The target is an E2 ubiquitin-conjugating enzyme.

Target sequence: MWLSVNNVLLPTCHSVFLILRLQEDPPVGVSGAPSENNIMQWNAVIFGPEGTPFEDGTFKLVIEFSEEYPNKPPTVRFLSKMFHPNVYADGSICLDILQNRWSPTYDVSSILTSIQSLLDEPNPNSPANSQAAQLYQENKREYEKRVSAIVEQSWNDS

Starting minibinder: DGEEYMREYGKYSLRSLVARLERAEREGDTRKMMVIAYLIYRKSTSDDDKRRASELMLEYSIRLSQ

The two are predicted to dock like this:
């Protein structure tokens, strides 16, 4: 927030709302914080849910807000290598609340917990990774092997 | 490496992990701190402790990427 001085553009009040919402009732198993140089870009982690193939995964994400937030969704992308039917190779996520089912009432906490839930409940109608979608349906043993590999890789992410 | 730390430190109790996190901090080993913070999260039974461990894990993850 800021103070107007000549020649300096001030950030919008949306960033204050983002910080306040995350701090007011942080969920367990996800965490996010604004980047040091850009409060419109956040770093986040999602832990793989216990009892799922993603268990013990420590997956990093980046969230990018535009000036149109909360009227438009932020973009959310995995930085950690991921193997999931609804996650594209570049880490972007096929999830309806980030697209046509977005609501201005969703905050960072609800976005992160929805993505965490997606890890255990893939949507067969929105395949973003055809190999993962095929293995999920047809060869669960190989699917879980591939997921286990990216869980282990998450421990070595920089 | 992260796989080795997960295997090595995964066997320790919550009390031991807290002490080992302090040691890892003094050593400056950020990847070890990240792994131990996750293990504290996993083994904690209180939501407040889990939340605190998650925040530490994020902080160490950010340091490691710099």
């Amino acid at each position: 927030m800021w103070l107007s001085v000549n020649n300096v553009l001030l950030p919008t009040c949306h960033s204050v709302f983002l910080i306040l919402r995350l701090q007011e009732d942080p969920p367990v198993g996800v965490s996010g914080a604004p980047s040091e140089n850009n409060i419109m870009q956040w770093n986040a982690v999602i832990f793989g849910p216990e009892g799922t193939p993603f268990e013990d995964g420590t997956f990093k994400l980046v969230i990018e807000f535009s000036e149109e937030y909360p009227n438009k969704p932020p973009t959310v992308r995995f930085l950690s290598k991921m193997f999931h039917p609804n996650v594209y190779a570049d880490g972007s996520i096929c999830l309806d609340i980030l697209q046509n089912r977005w609501s201005p009432t969703y905050d960072v906490s609800s976005i992160l917990t929805s993505i965490q839930s997606l890890l255990d409940e893939p949507n067969p109608n929105s395949p973003a990774n055809s190999q993962a979608a095929q293995l999920y349906q047809e060869n669960k043993r190989e699917y879980e092997k591939r997921v286990s590999a990216i869980v282990e890789q998450s421990w070595n992410d920089s | 490496d992260g796989e080795e730390y997960m295997r090595e430190y995964g066997k320790y109790s919550l009390r031991s992990l807290v002490a080992r996190l302090e040691r890892a901090e003094r050593e400056g080993d950020t990847r070890k701190m990240m792994v131990i913070a996750y293990l504290i999260y996993r083994k904690s039974t209180s939501d407040d402790d889990k939340r605190r461990a998650s925040e530490l894990m994020l902080e160490y993850s950010i340091r490691l990427s710099q």

Every structure and every verdict on binding here comes from prediction, not measurement.

Q: What does Arg31→Ala do in the binder's third helix?

A: Computed binding goes down sharply. Arg31 hydrogen-bonds to the backbone of target Trp155, Asn156 and Asp157. Alanine's methyl group can make no such bonds, which probably explains why the variant has no reliable bound structure. The starting design remains the reference, the best design so far, on which each mutation is made.

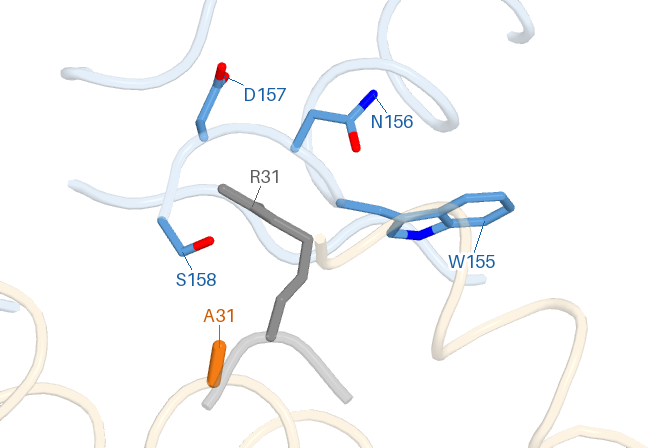
Arg31→Ala, with the old side chain gray, the new one orange, and target Trp155, Asn156 and Asp157 blue. Only one of the repeated predictions is pictured each time, with dashes for its possible hydrogen bonds; the description keeps to bonds found in a majority of the models.

Q: How does Ser54→Ala fare in the binder's fourth helix?

A: It is predicted to stabilize the complex greatly and becomes the reference. Both side chains lie against target Phe47. Alanine likely suits that nonpolar ring better because it has no hydroxyl to bury, and it also favors a helix.

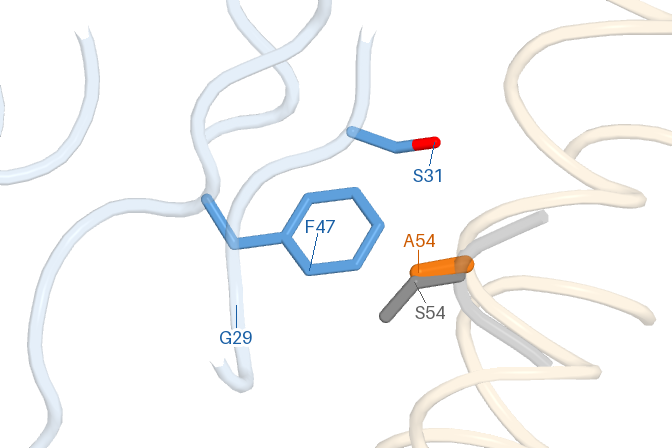
Ser54→Ala beside target Gly29, Ser31 and Phe47.

Q: What follows from Leu64→Phe, near the binder's C-terminus?

A: A large predicted destabilization, so leucine stays. Leu64 only grazes target Asp157 and Ser158, yet the phenylalanine variant cannot be placed with confidence. Such light contacts do not explain the loss.

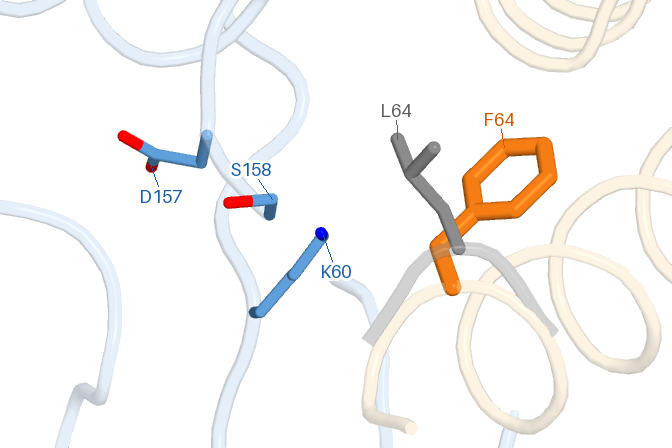
Leu64→Phe overlaid on the reference pose, near target Lys60, Asp157 and Ser158.

Q: And Leu58→Tyr, in the same binder helix?

A: Computed binding falls steeply, and the reference stands. Leu58 nestles against target strand residues Ser31, Gly32, Asn43, Ala44 and Val45. No dependable pose emerges with tyrosine, whose rigid, hydroxyl-tipped ring may be too large for this patch.

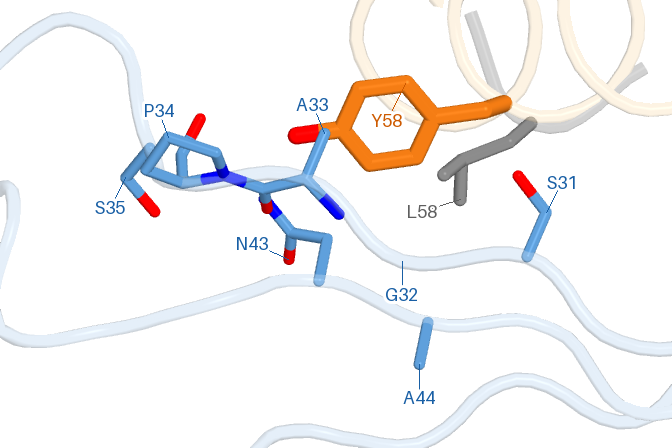
Leu58→Tyr overlaid on the reference pose, by target Ser31, Gly32, Asn43 and Ala44.

Q: What happens with Gly2→Tyr in the binder's first helix?

A: The mutation is predicted to destabilize the complex severely and is dropped. The backbone of Gly2 hydrogen-bonds to target Asn156. A bulky ring may obstruct so close an approach, though the variant's placement is too uncertain to tell.

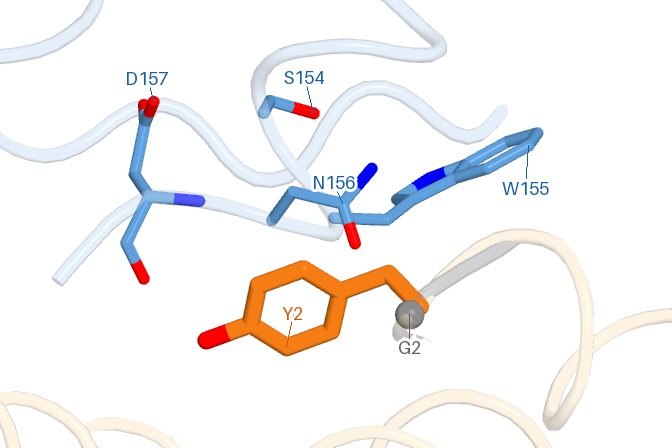
Gly2→Tyr overlaid on the reference pose, with target Ser154 through Asp157.

Q: How does the binder respond to Ala54→Met?

A: Its computed binding goes far down, so alanine is kept. Ala54 rests on target Phe47, while methionine yields no convincing complex. Taken with the serine result, this suggests a tight space that suits a side chain both nonpolar and small.

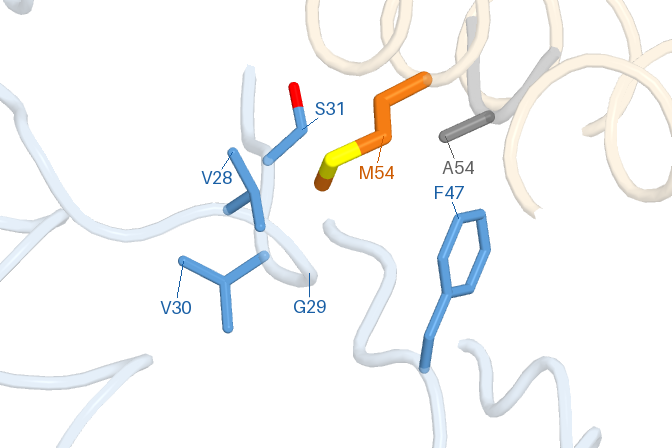
Ala54→Met among target Val28 through Ser31 and Phe47.

Q: What comes of Tyr41→Met in the binder's third helix?

A: This round is predicted to destabilize the complex strongly, leaving the reference unchanged. Tyr41 covers target Val28, Gly29 and Phe47. Methionine gives no trustworthy pose, perhaps because a flexible chain cannot replace a broad, flat ring.

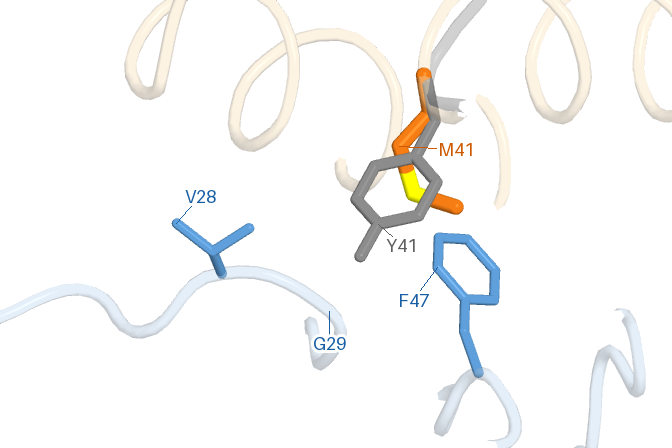
Tyr41→Met overlaid on the reference pose, facing target Val28, Gly29 and Phe47.

Q: What about Arg42→Lys, one binder residue along?

A: Computed binding goes up, and Lys42 is carried forward. Arginine forms salt bridges with target Glu50, Glu55 and Asp56, and lysine keeps those with Glu55 and Asp56. Positive charge suits this acidic patch either way, but the contacts do not show why lysine is preferred.

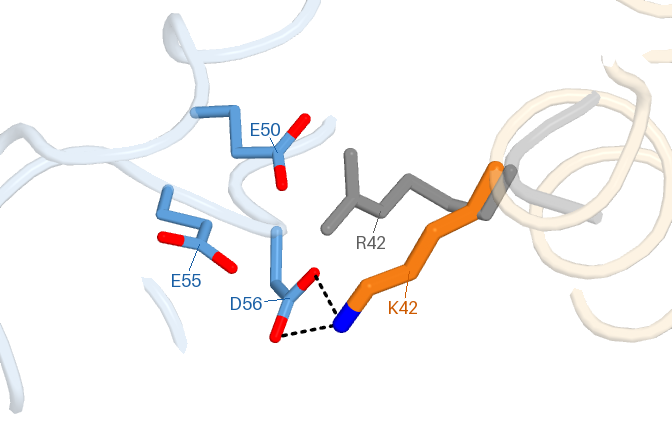
Arg42→Lys with target Glu50, Glu55 and Asp56.

Q: Where does Tyr38→Ile, also in the third helix, leave the binder?

A: Far below the reference in computed binding, so tyrosine remains. Tyr38 lies against target Phe47, Asp56 and Thr58 and hydrogen-bonds to the side chain and backbone of Asp56. Isoleucine has neither the reach nor the hydroxyl, a likely reason that no clear binding mode is found.

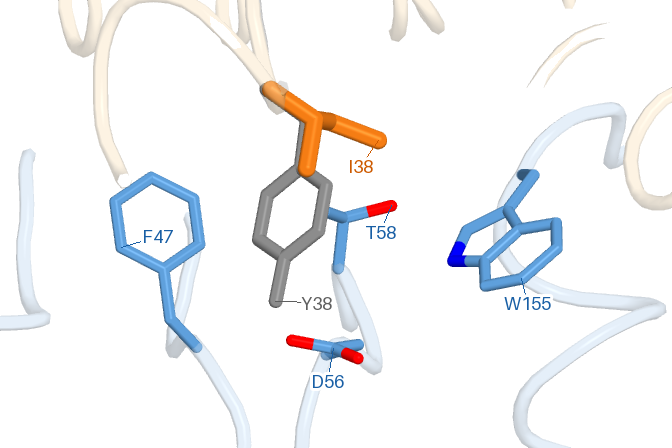
Tyr38→Ile near target Phe47, Asp56, Thr58 and Trp155.

Q: What is the effect of Tyr41→Arg in the binder?

A: Computed binding drops heavily, and the mutation is set aside. Tyrosine's fit against target Val28, Gly29 and Phe47 gives way to an uncertain pose. Since neutral methionine also fares badly, the missing ring is a likelier cause than the added charge alone.

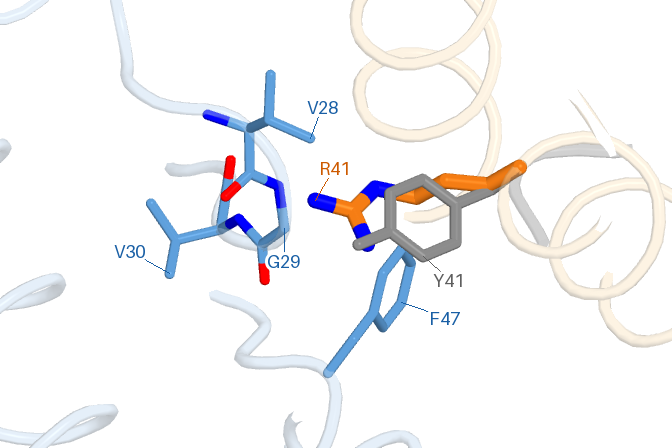
Tyr41→Arg overlaid on the reference pose, beside target Val28, Gly29, Val30 and Phe47.

Q: How does Glu3→Val play out in the binder's first helix?

A: It is predicted to stabilize the complex, and Val3 joins the reference. Glu3 touches target Trp155 but holds its negative charge near target Glu152. Valine keeps the tryptophan contact and presumably relieves the repulsion.

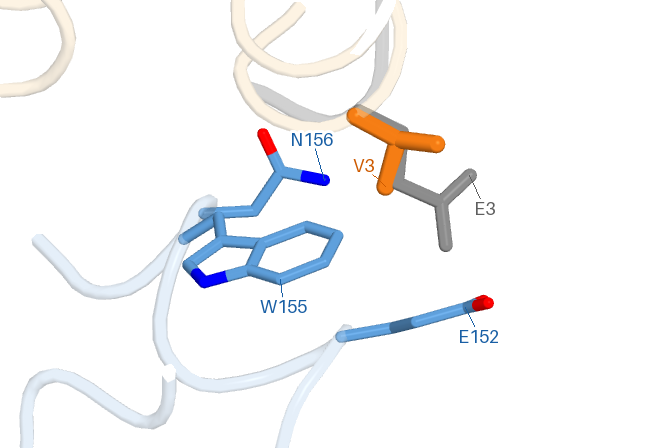
Glu3→Val next to target Glu152, Trp155 and Asn156.

Q: What does Met57→Val bring to the binder's fourth helix?

A: Computed binding rises, making this variant the reference. Methionine contacts target Phe47 and Thr58, whereas valine keeps only Phe47. The contacts alone do not account for the gain, though a shorter side chain may give up less freedom on binding.

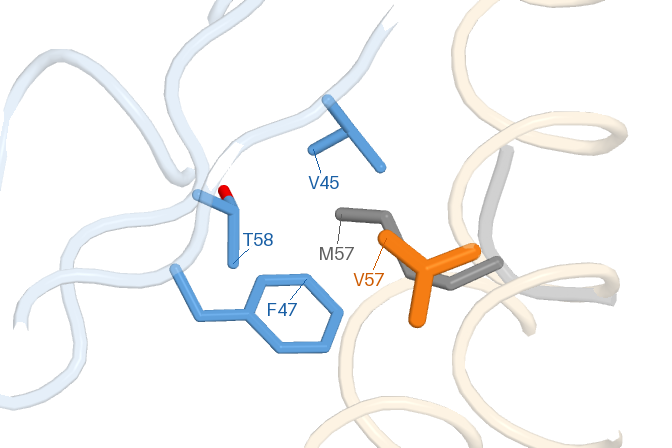
Met57→Val by target Val45, Phe47 and Thr58.

Q: How does the binder do with Tyr38→Glu?

A: The complex is predicted to be much less stable, so Tyr38 stays. Glutamate still touches target Phe47 and Thr58 and forms a hydrogen bond to Thr58, while binder Tyr41 gains one to the backbone of target Gly29. However, the packing and hydrogen bond with target Asp56 vanish. As with isoleucine, losing the ring and its hydroxyl probably matters, and a negative charge near the acidic patch may add to the cost.

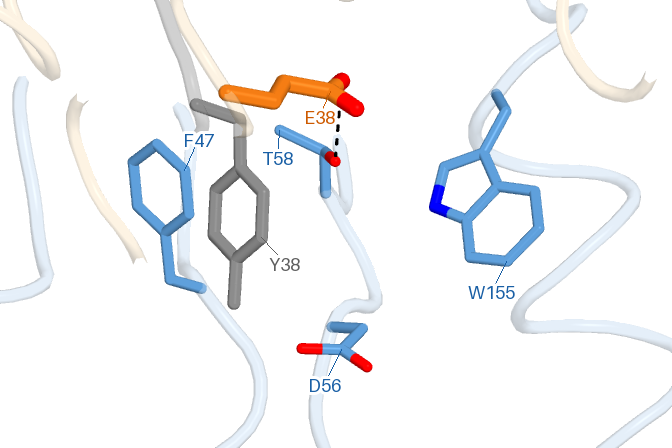
Tyr38→Glu with target Phe47, Asp56, Thr58 and Trp155.

Q: What results from Gly2→Ser in the binder?

A: A large fall in computed binding, so glycine is retained. Serine touches target Trp155 and hydrogen-bonds to its backbone, replacing glycine's bond to target Asn156. Binder Tyr38 gains a bond to the backbone of target Asp56, but binder Arg31 loses its bond to target Asp157. With tyrosine also disfavored, even a small side chain here seems to disturb the fit.

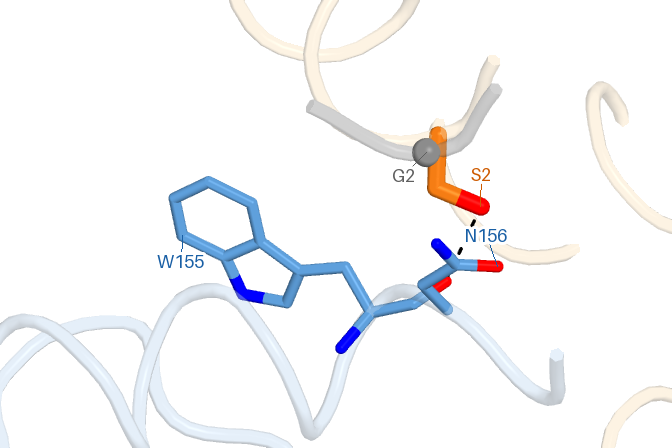
Gly2→Ser alongside target Trp155 and Asn156.

Q: And Arg31→Glu in the binder's third helix?

A: It is predicted to destabilize the complex, and arginine stays. Glutamate merely brushes target Trp155, Asn156 and Asp157, without arginine's hydrogen bonds to their backbone. Like alanine, it lacks a side-chain donor, the probable shared cause. The loss is milder than alanine's, but the reference has changed between those rounds.

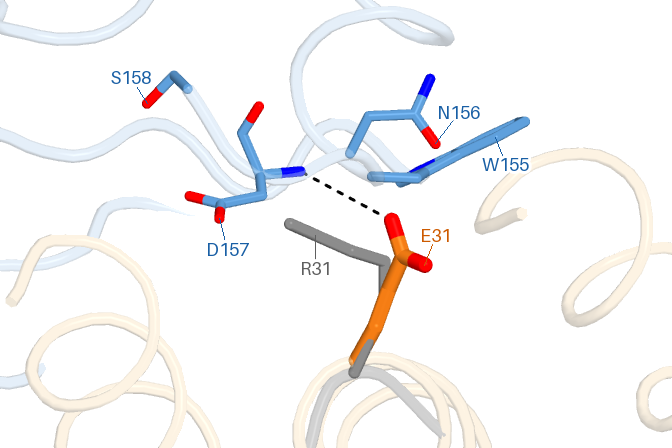
Arg31→Glu near target Trp155 through Ser158.

Q: What does Asp47→Trp do in the binder's fourth helix?

A: Computed binding holds about level, and the reference keeps Asp47. Either residue leans on target Val28. Binder Tyr41 gains a hydrogen bond to the backbone of target Gly29, while binder Arg51 loses its bond to the backbone of target Pro26 and its contact with Val28. These shifts may cancel out.

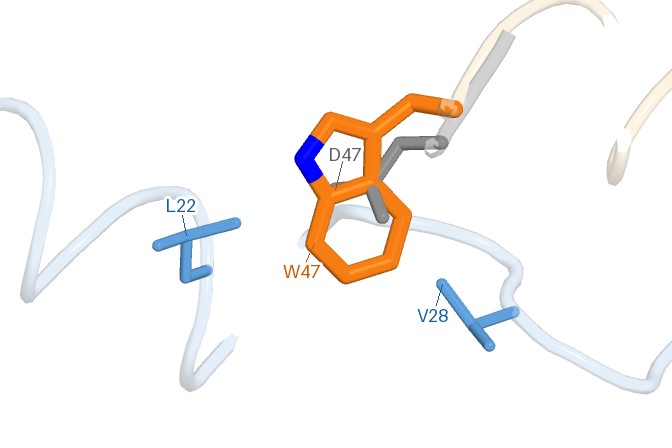
Asp47→Trp with target Leu22 and Val28.

The best design overall combines Glu3→Val, Arg42→Lys, Ser54→Ala and Met57→Val, and its computed binding is far above that of the start.

Final sequence: DGVEYMREYGKYSLRSLVARLERAEREGDTRKMMVIAYLIYKKSTSDDDKRRAAELVLEYSIRLSQ

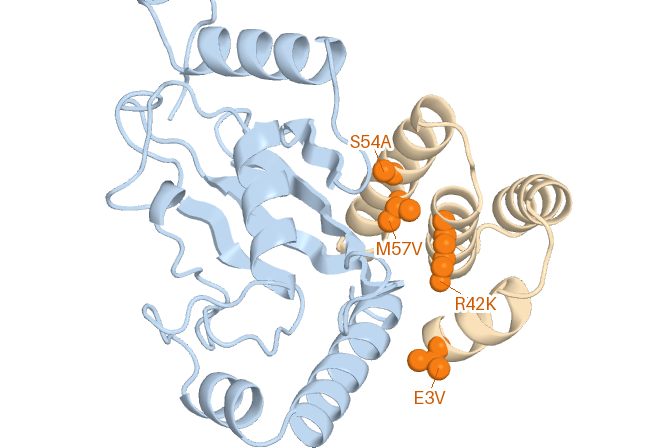
The final complex, with the target pale blue, the binder pale orange, and side chains that differ from the start as orange spheres.

The predictions favor a binder that fits closely around target Phe47, with a small nonpolar residue at binder position 54, a compact valine at 57, and tyrosines at 38 and 41. Binder Tyr38 also hydrogen-bonds to target Asp56, while binder Leu58 covers the neighboring target strands. A positive side chain at binder position 42, with lysine preferred over arginine, pairs with target Glu55 and Asp56.

Near the target's C-terminus, the predictions favor binder Gly2 for a close backbone approach, an uncharged Val3 against target Glu152 and Trp155, and binder Arg31 to donate hydrogen bonds to the target backbone. On the binder, they disfavor acidic residues at 3, 31 and 38, added bulk at 2 and 54, aromatic replacements for Leu58 and Leu64, and the loss of Arg31 or either interface tyrosine. Binder position 47 appears more tolerant, accepting aspartate and tryptophan about equally.